Editing a minibinder against a putative alkylmercury lyase

The target is a putative alkylmercury lyase from Spirochaetota, possibly a single domain of it: MGTMNITFLYFNGCPNSEPTLENLKTALAELNFDADLSIIEVKDPQQAASLGFLGSPSILVEGRDLETGRPPAGSAFSCRIYEIEGRRTGRLPKDYIKARLQSLAQTLG

The starting binder is: MNARRVARRLLRRISPDGLPPSLRKFLRMVANREIHESMIENFFEMLEVSIYDLPDEQRDEFADAYAEVLAEDEEDDD

The predicted pose of the binder on its target:
Amino acid sequence: MGTMNITFLYFNGCPNSEPTLENLKTALAELNFDADLSIIEVKDPQQAASLGFLGSPSILVEGRDLETGRPPAGSAFSCRIYEIEGRRTGRLPKDYIKARLQSLAQTLG
Amino acid sequence: MNARRVARRLLRRISPDGLPPSLRKFLRMVANREIHESMIENFFEMLEVSIYDLPDEQRDEFADAYAEVLAEDEEDDD
């Protein structure tokens, strides 16, 4: 396994996409992961369905959703709200992203 | 409740520096019909979650404004 394929999905105007993308980039840098990062704007519900977009923002690692660890099931063209350590948030914290990336890399590897 | 009306009223009440630029842009896009209706299905839930992500001063101003706007929109009591 050389380069890890990561896809960042968002809709235009999402208030949480920029903070989450910044956290993802920092997490990748701190882990020194060799990653191929694709950033895709999802423009309508039909594209959301075809991409398995679970709401903005979403992160796919080798086709698996960062939060669930599985390929996306269903879709939603809306804001995505996560529950992380008992707190609801629309953005993914850097340390959460790092932990999930490490876990998925271990599983995929 | 109407997401466009709430967004417009919040923008009028909250000072120019009272919101992160990304959240102010989102509210402006909602108010101006620049965002797909399905993208705002959880508009109110997202706003309430966002309060906890704001710095203290912005959080207090946003929470006060939001409470006032919601009080103005209470017309569904029978």

Every structure and binding outcome here is a computed prediction, and none is measured in an experiment.

1. Problem: In the starting binder, our first parent, loop residue Ile35 touches the target's Phe11. On helix 3, Ser38 hydrogen-bonds to the target's Phe77 backbone, Met46 rests against its Pro15 and Cys79, and Tyr52 has no lasting contact. What is the verdict on I35L+S38M+M46Y+Y52Q? Solution: Favorable, with stronger predicted binding, so this candidate becomes the parent. Tyr46 keeps methionine's partners, adds the target's Ile81 and hydrogen-bonds to its Asn16. Met38 lies against target Pro45 and Phe77, Gln52 makes a backbone hydrogen bond to target Arg87, and Leu35 grazes target Asn12. More buried surface may explain the gain, though no edit is isolated.

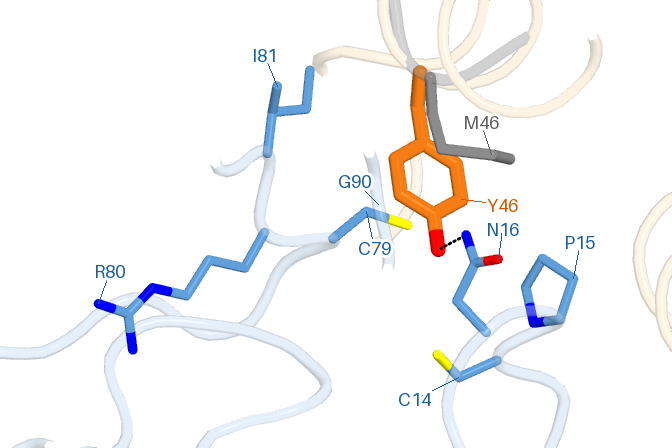
M46Y near target Pro15, Asn16, Cys79 and Ile81, with the old side chain gray, the new one orange and target residues blue. These views use one predicted model apiece and draw its polar contacts as dashes; the text follows the consensus of the predictions, so the two can differ.

2. Problem: Binder Met38 covers target Pro45 and Phe77, while binder Asn42 and Ser50 hydrogen-bond to the target's Cys79 backbone and Asn16, respectively. Is M38Q+N42D+S50Y a downgrade from the parent? Solution: Yes, a predicted downgrade. Gln38 retains only Pro45, Asp42 disengages, and Tyr50 leans on target Pro15 and Asn16 without the hydrogen bond. Aspartate cannot donate a hydrogen bond as asparagine does, which may contribute.

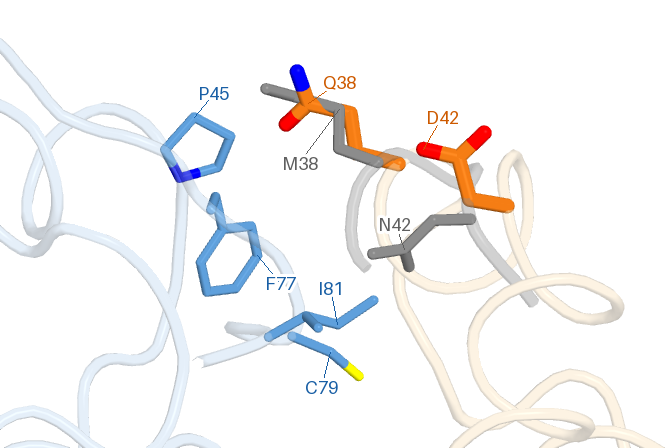
M38Q and N42D near target Pro45, Phe77 and Cys79.

3. Problem: Binder Tyr46 touches target Pro15, Cys79 and Ile81 and hydrogen-bonds to target Asn16. Would Y46R loosen the grip? Solution: Yes, the predicted grip loosens greatly. Arg46 still reaches Cys79 and Ile81, and bonds to the Cys79 backbone, but leaves Pro15 and Asn16. Binder Asn42 loses its own bond to Cys79. A flexible, charged chain seems a poor substitute for a ring on this largely nonpolar patch.

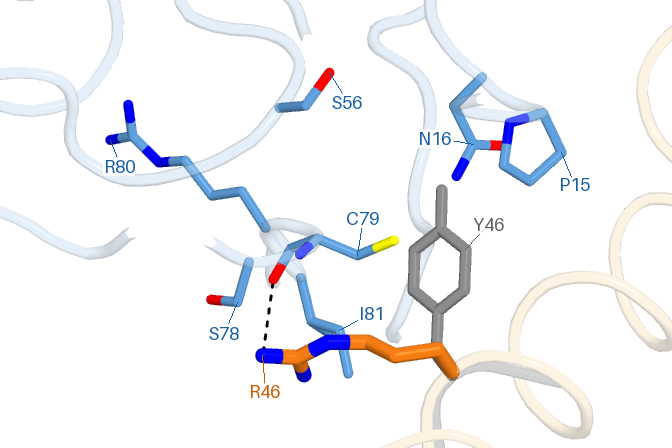
Y46R near target Pro15, Asn16, Cys79 and Ile81.

4. Problem: Binder Met38 meets target Pro45 and Phe77, and binder Asn42 bonds to the target's Cys79 backbone. Binder Asp53 forms a hydrogen bond with target Thr89 and a salt bridge with target Arg91. Does M38I+N42H+D53G raise, lower or preserve binding? Solution: It lowers predicted binding sharply. Ile38 only brushes its partners, and His42 and Gly53 make no stable contact. Losing attachments all along helix 3 probably adds up.

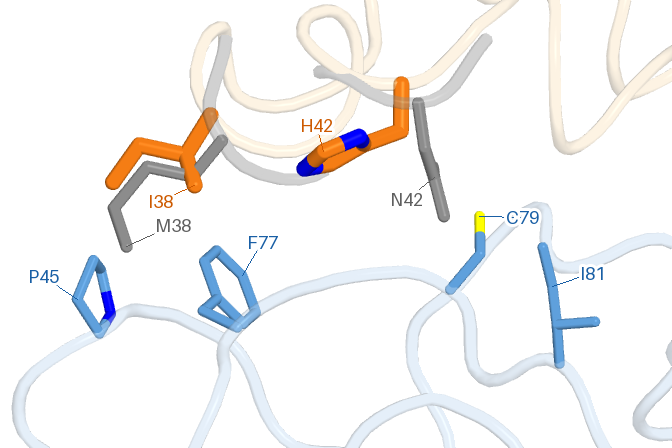
M38I and N42H near target Pro45, Phe77 and Cys79.

5. Problem: Binder His36 touches target Pro45 and Phe77. Binder Met39 touches target Phe11 and Phe77, with a backbone-to-backbone hydrogen bond to the latter. Binder Tyr46 spans target Pro15 and Ile81, and binder Asp53 pairs with target Arg91. Does H36F+M39F+Y46N+D53P bind less well than the parent? Solution: Yes, far less well in the prediction, and the binder shifts position. Both phenylalanines reach Phe11 and Phe77, but the backbone bond disappears. Asn46 leaves Pro15 and bonds to target Arg88, while Pro53 cannot form a salt bridge. The new rings apparently fail to offset these losses.

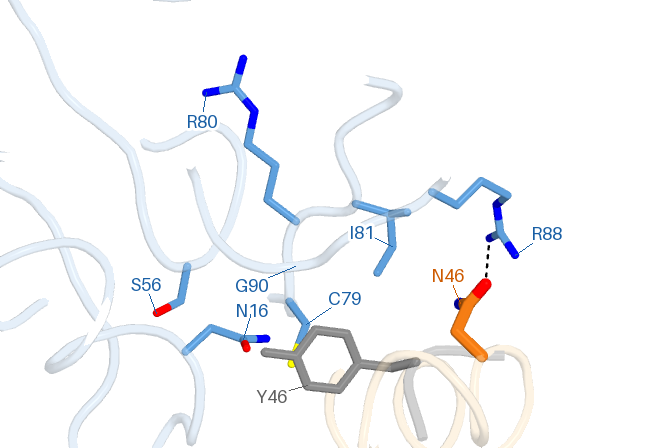
Y46N near target Asn16, Ile81 and Arg88.

6. Problem: Met29, on the binder's helix 2, lies against target Gly13. What is the verdict on M29H? Solution: Unfavorable, with weaker predicted binding. His29 hardly reaches Gly13, and binder Lys25 and Asp53 lose their links to target Asn12 and Arg91, respectively. Flexible methionine may follow this loop's surface better than a stiff, polar ring.

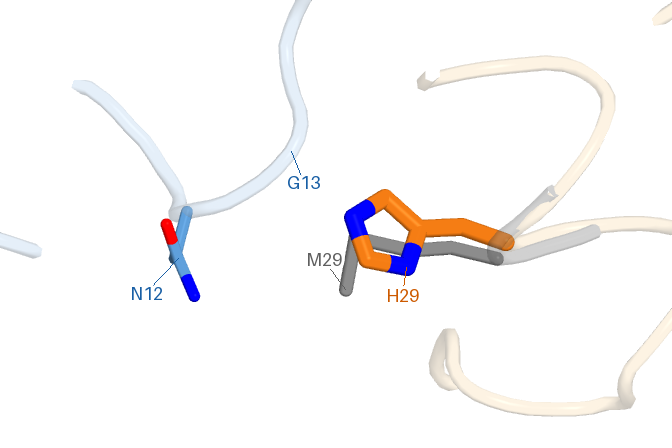
M29H near target Asn12 and Gly13.

7. Problem: Binder Phe26 and Tyr46 both touch target Pro15 and Cys79, and binder Gln52 makes a backbone hydrogen bond to target Arg87. Should F26S+Y46T+Q52Y count as a downgrade? Solution: Yes, it is predicted to be one. Ser26 keeps Pro15 and bonds to the target's Gly13 backbone, and Tyr52 keeps the Arg87 bond, but Thr46 touches only Cys79. Removing the rings around Pro15 likely costs more than the new bond returns.

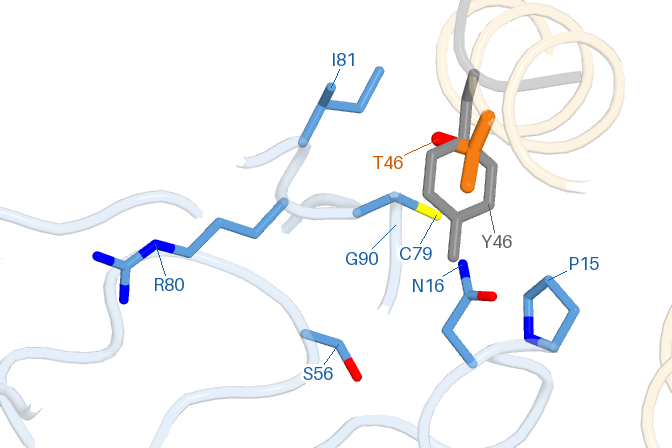
Y46T near target Pro15, Asn16, Cys79 and Ile81.

8. Problem: Binder Leu23 and Phe26 meet target Pro15, with Phe26 also reaching target Cys79. Binder Val49 sits against target Ile81, Arg88 and Thr89. Would L23F+F26M+V49L lose grip? Solution: Yes, the modelled grip is much looser. Phe23 and Met26 still touch Pro15, but Met26 misses Cys79 and Leu49 misses Thr89. All remain hydrophobic, so shape may matter, though these small changes do not readily explain so large a drop.

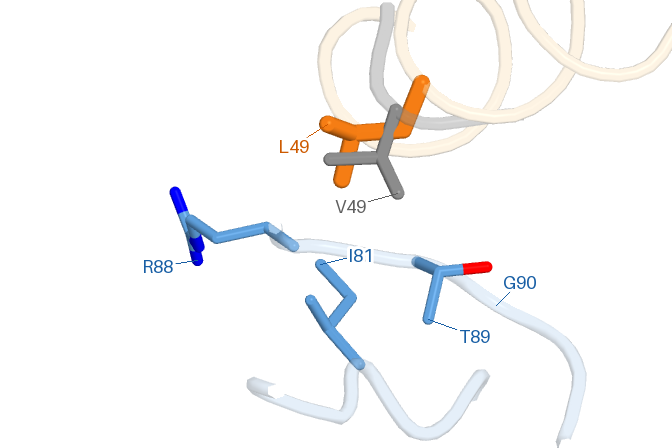
V49L near target Ile81, Arg88 and Thr89.

9. Problem: Binder Met39 lies against target Phe11 and Phe77, its backbone bonded to that of Phe77. Does M39Y raise, lower or preserve binding? Solution: It lowers predicted binding. Tyr39 keeps both aromatic partners, adds target Ser78 and bonds to the target's Val42 backbone, yet loses the bond to Phe77. The bulky ring may hold the two backbones apart.

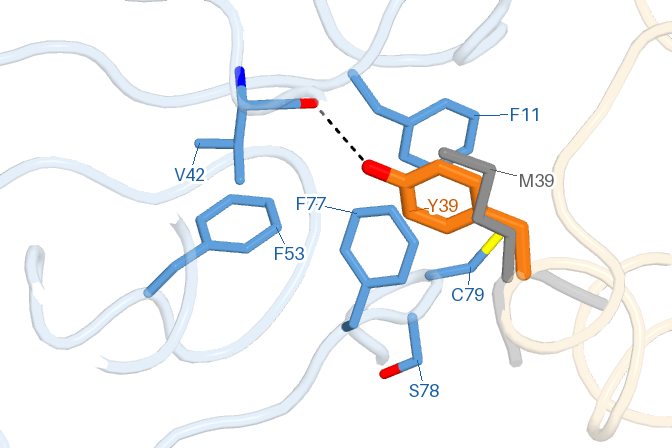
M39Y near target Phe11, Val42, Phe77 and Ser78.

10. Problem: His36, in the binder's loop, rests on target Pro45 and Phe77. Does H36Q bind less well than the parent? Solution: No, it is predicted to bind better and becomes the parent. Gln36 only skims target Lys43, Asp44, Pro45 and Phe77. The contacts do not explain the gain, but the histidine ring appears dispensable.

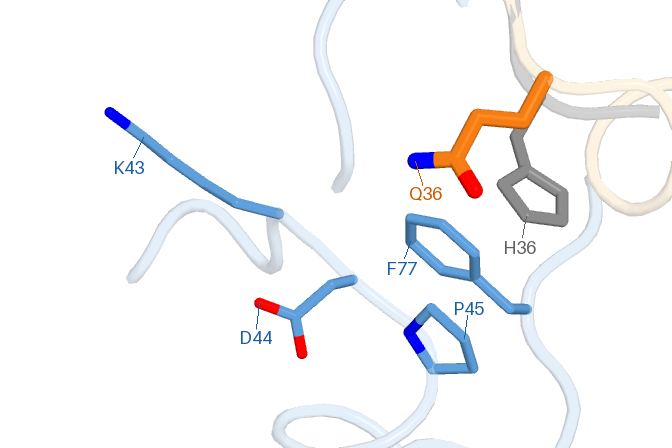
H36Q near target Lys43, Asp44, Pro45 and Phe77.

11. Problem: Binder Ser22 and Phe26 touch target Pro15, with Ser22 also bonding to its backbone. Binder Leu35 and Gln52 graze target Asn12 and Arg87, respectively. What is the verdict on S22V+F26I+L35M+Q52I? Solution: Strongly unfavorable for predicted binding. The binder cannot be placed reliably, so new contacts are unknown. Losing both a hydroxyl and a ring beside Pro15 is a possible cause.

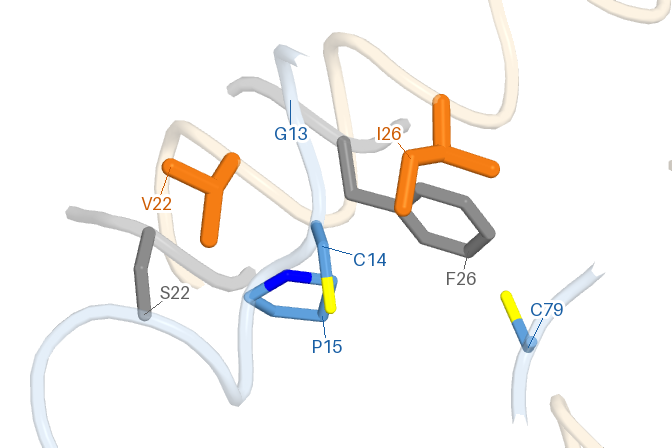
S22V and F26I near target Gly13, Cys14 and Pro15.

12. Problem: Binder Ser22, Phe26 and Tyr46 all gather around target Pro15. Is S22Q+F26T+Y46N a downgrade? Solution: Yes, a steep predicted downgrade, with no trustworthy arrangement of the complex. Proline stacks well against aromatic rings, and these polar replacements plausibly dismantle its cradle.

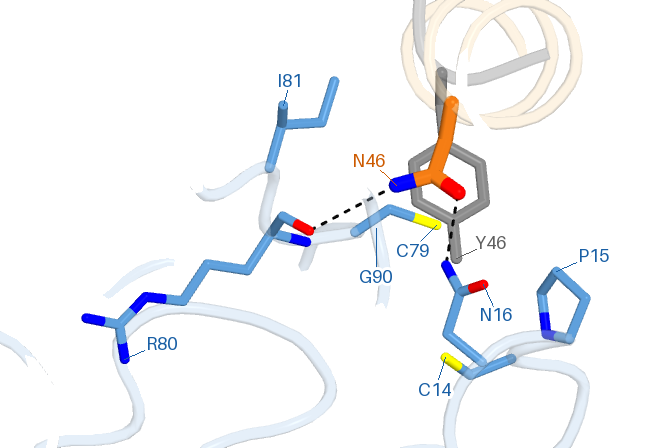
Y46N near target Pro15, Asn16, Cys79 and Ile81.

13. Problem: Binder Met39 still sits against target Phe11 and Phe77, with its backbone bond to Phe77. Would M39K loosen the grip? Solution: Yes, the expected grip is far looser. Lys39 holds no lasting contact, and binder Ser22 leaves target Pro15. Lysine is slender like methionine, so the likely trouble is the cost of burying its charge at this aromatic patch.

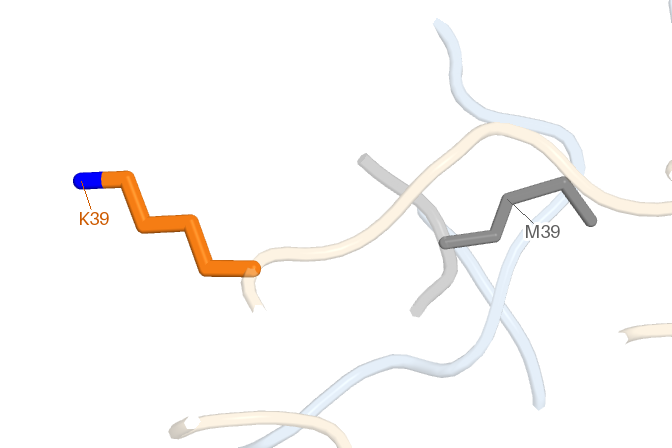
M39K, with the old binder overlaid on the new pose and no target residue near enough to draw.

14. Problem: Binder Phe26 touches target Pro15, binder Gln36 skims the target around Pro45, and binder Met39 meets target Phe11 and Phe77. Does F26Y+Q36T+M39Q raise, lower or preserve binding? Solution: It raises predicted binding, giving a new parent. Tyr26 stays on Pro15, Thr36 has no regular partner, and binder Leu35 gains Phe11. Gln39 keeps methionine's contacts, including the backbone bond to Phe77, perhaps because it too is unbranched near the backbone and uncharged. The credit cannot be assigned to one edit.

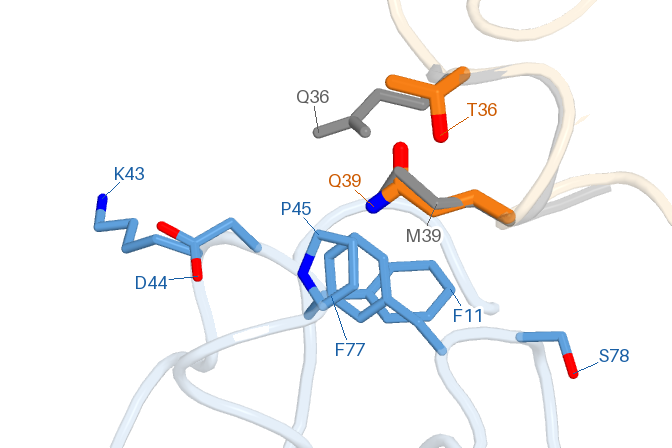
M39Q and Q36T near target Phe11, Pro45 and Phe77.

15. Problem: Binder Tyr26 and Tyr46 touch target Pro15, binder Gln39 meets target Phe11 and Phe77, and binder Tyr46 and Ser50 bond to target Asn16. Does Y26V+Q39A+Y46L+S50P bind less well than the parent? Solution: Yes, predicted binding is far weaker, and the binder's placement is uncertain. The edits remove both rings and the hydroxyls bonded to Asn16, and proline may also distort helix 3.

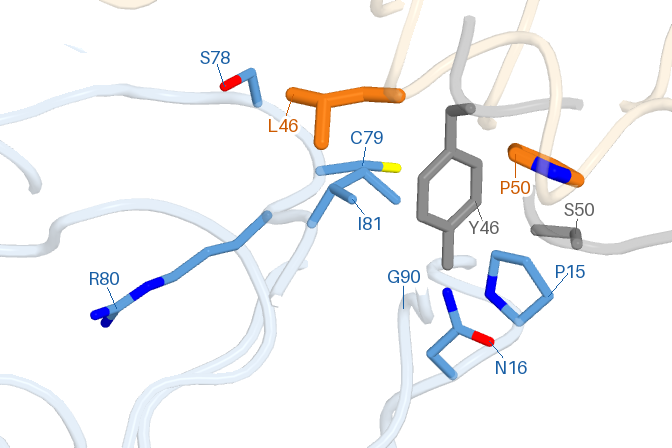
Y46L and S50P near target Pro15, Asn16 and Ile81.

16. Problem: Binder Tyr46 still spans target Pro15, Cys79 and Ile81 and bonds to target Asn16. What is the verdict on Y46D? Solution: Unfavorable, as predicted binding weakens. Asp46 reaches only Cys79, and binder Met38 and Val49 slip off target Phe77 and Ile81, respectively. Since arginine also does worse here, the missing ring and hydroxyl probably matter more than the sign of the charge.

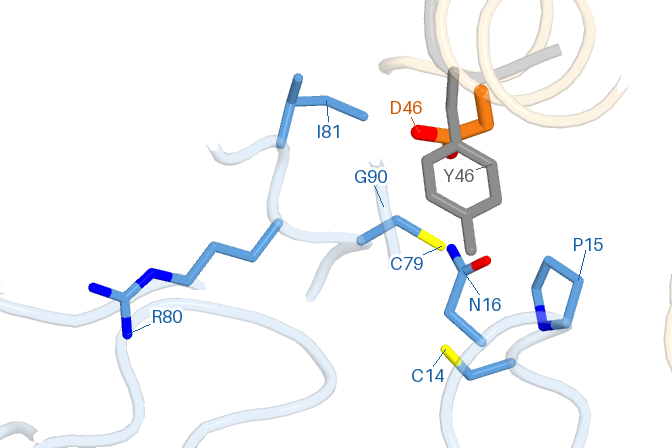
Y46D near target Pro15, Asn16, Cys79 and Ile81.

17. Problem: Leu35, in the binder's loop, touches target Phe11. Is L35F a downgrade? Solution: No, the prediction is essentially a lateral move, and the parent stays. Phe35 keeps Phe11 and adds target Gly13, while binder Met29 loses target Asn12. These changes may cancel.

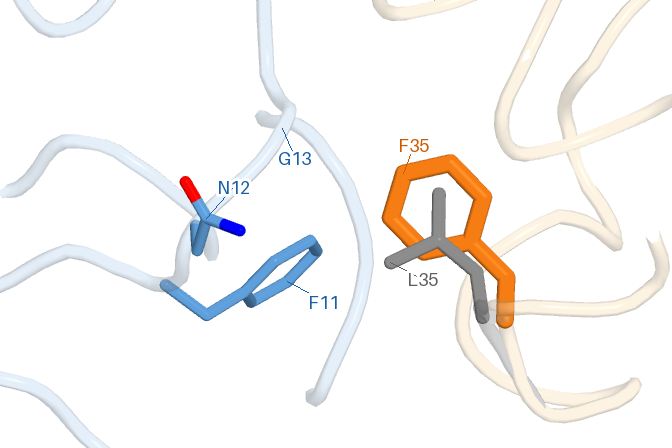
L35F near target Phe11, Asn12 and Gly13.

18. Problem: Binder Met38 and Gln39 together cover target Pro45, Phe77 and Phe11. Binder Gln52 brushes target Arg87, with which binder Asp53 forms a salt bridge. Would M38V+Q39S+Q52L+D53M lose grip? Solution: Yes, the computed grip loosens greatly. Val38 merely grazes target Ser78, Ser39 and Leu52 disengage, and Met53 lies against target Pro19 and Arg91 with no salt bridge. Shorter side chains near Phe77 and the lost charge may both contribute.

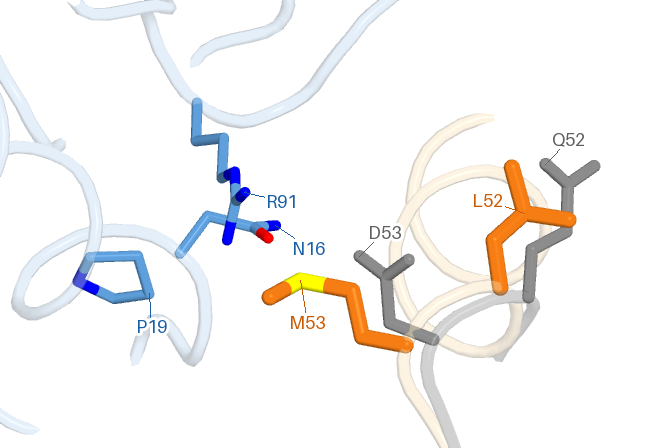
D53M and Q52L near target Asn16, Pro19 and Arg91, with the old binder overlaid on the new pose.

Candidate 14 is the best overall, with a confidently modelled interface and far stronger predicted binding than the start. It carries F26Y+I35L+H36T+S38M+M39Q+M46Y+Y52Q: MNARRVARRLLRRISPDGLPPSLRKYLRMVANRELTEMQIENFFEYLEVSIQDLPDEQRDEFADAYAEVLAEDEEDDD

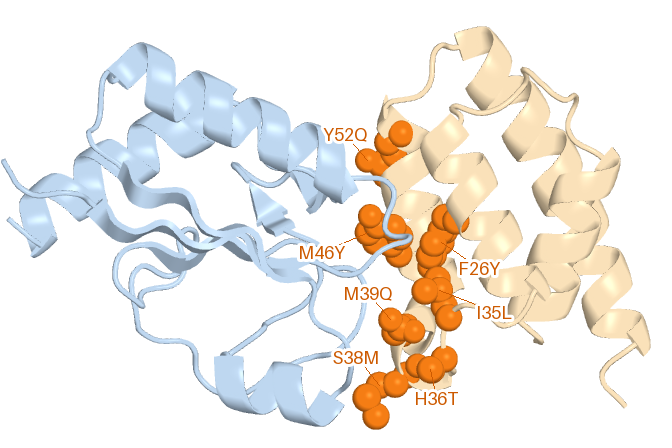
The final complex, with the target pale blue, the binder pale orange and side chains that differ from the start as orange spheres.

The predictions favor tyrosine at binder position 46, covering target Pro15, Cys79 and Ile81 and bonding to Asn16. They also favor a slender, uncharged glutamine or methionine at 39, lying against target Phe11 and Phe77 while keeping the backbone bond to Phe77. Methionine is preferred to histidine at binder 29, beside target Gly13. Binder 35 accepts leucine or phenylalanine, and 36 needs no firm contact.

On evidence from combined edits only, the predictions favor binder Ser22, Leu23 and an aromatic ring at 26 around target Pro15, Met38 over target Pro45 and Phe77, and compact Val49 against target Ile81. They likewise favor hydrogen bonds from binder Asn42 and Ser50 to target Cys79 and Asn16, and acidic Asp53 near target Arg87. Binder Lys25 and Glu45 also engage target Asn12 and Arg88, but are never edited. The predictions argue against a charge at 46, lysine or a bulky ring at 39, and stripping the aromatic rings from around the target's Pro15.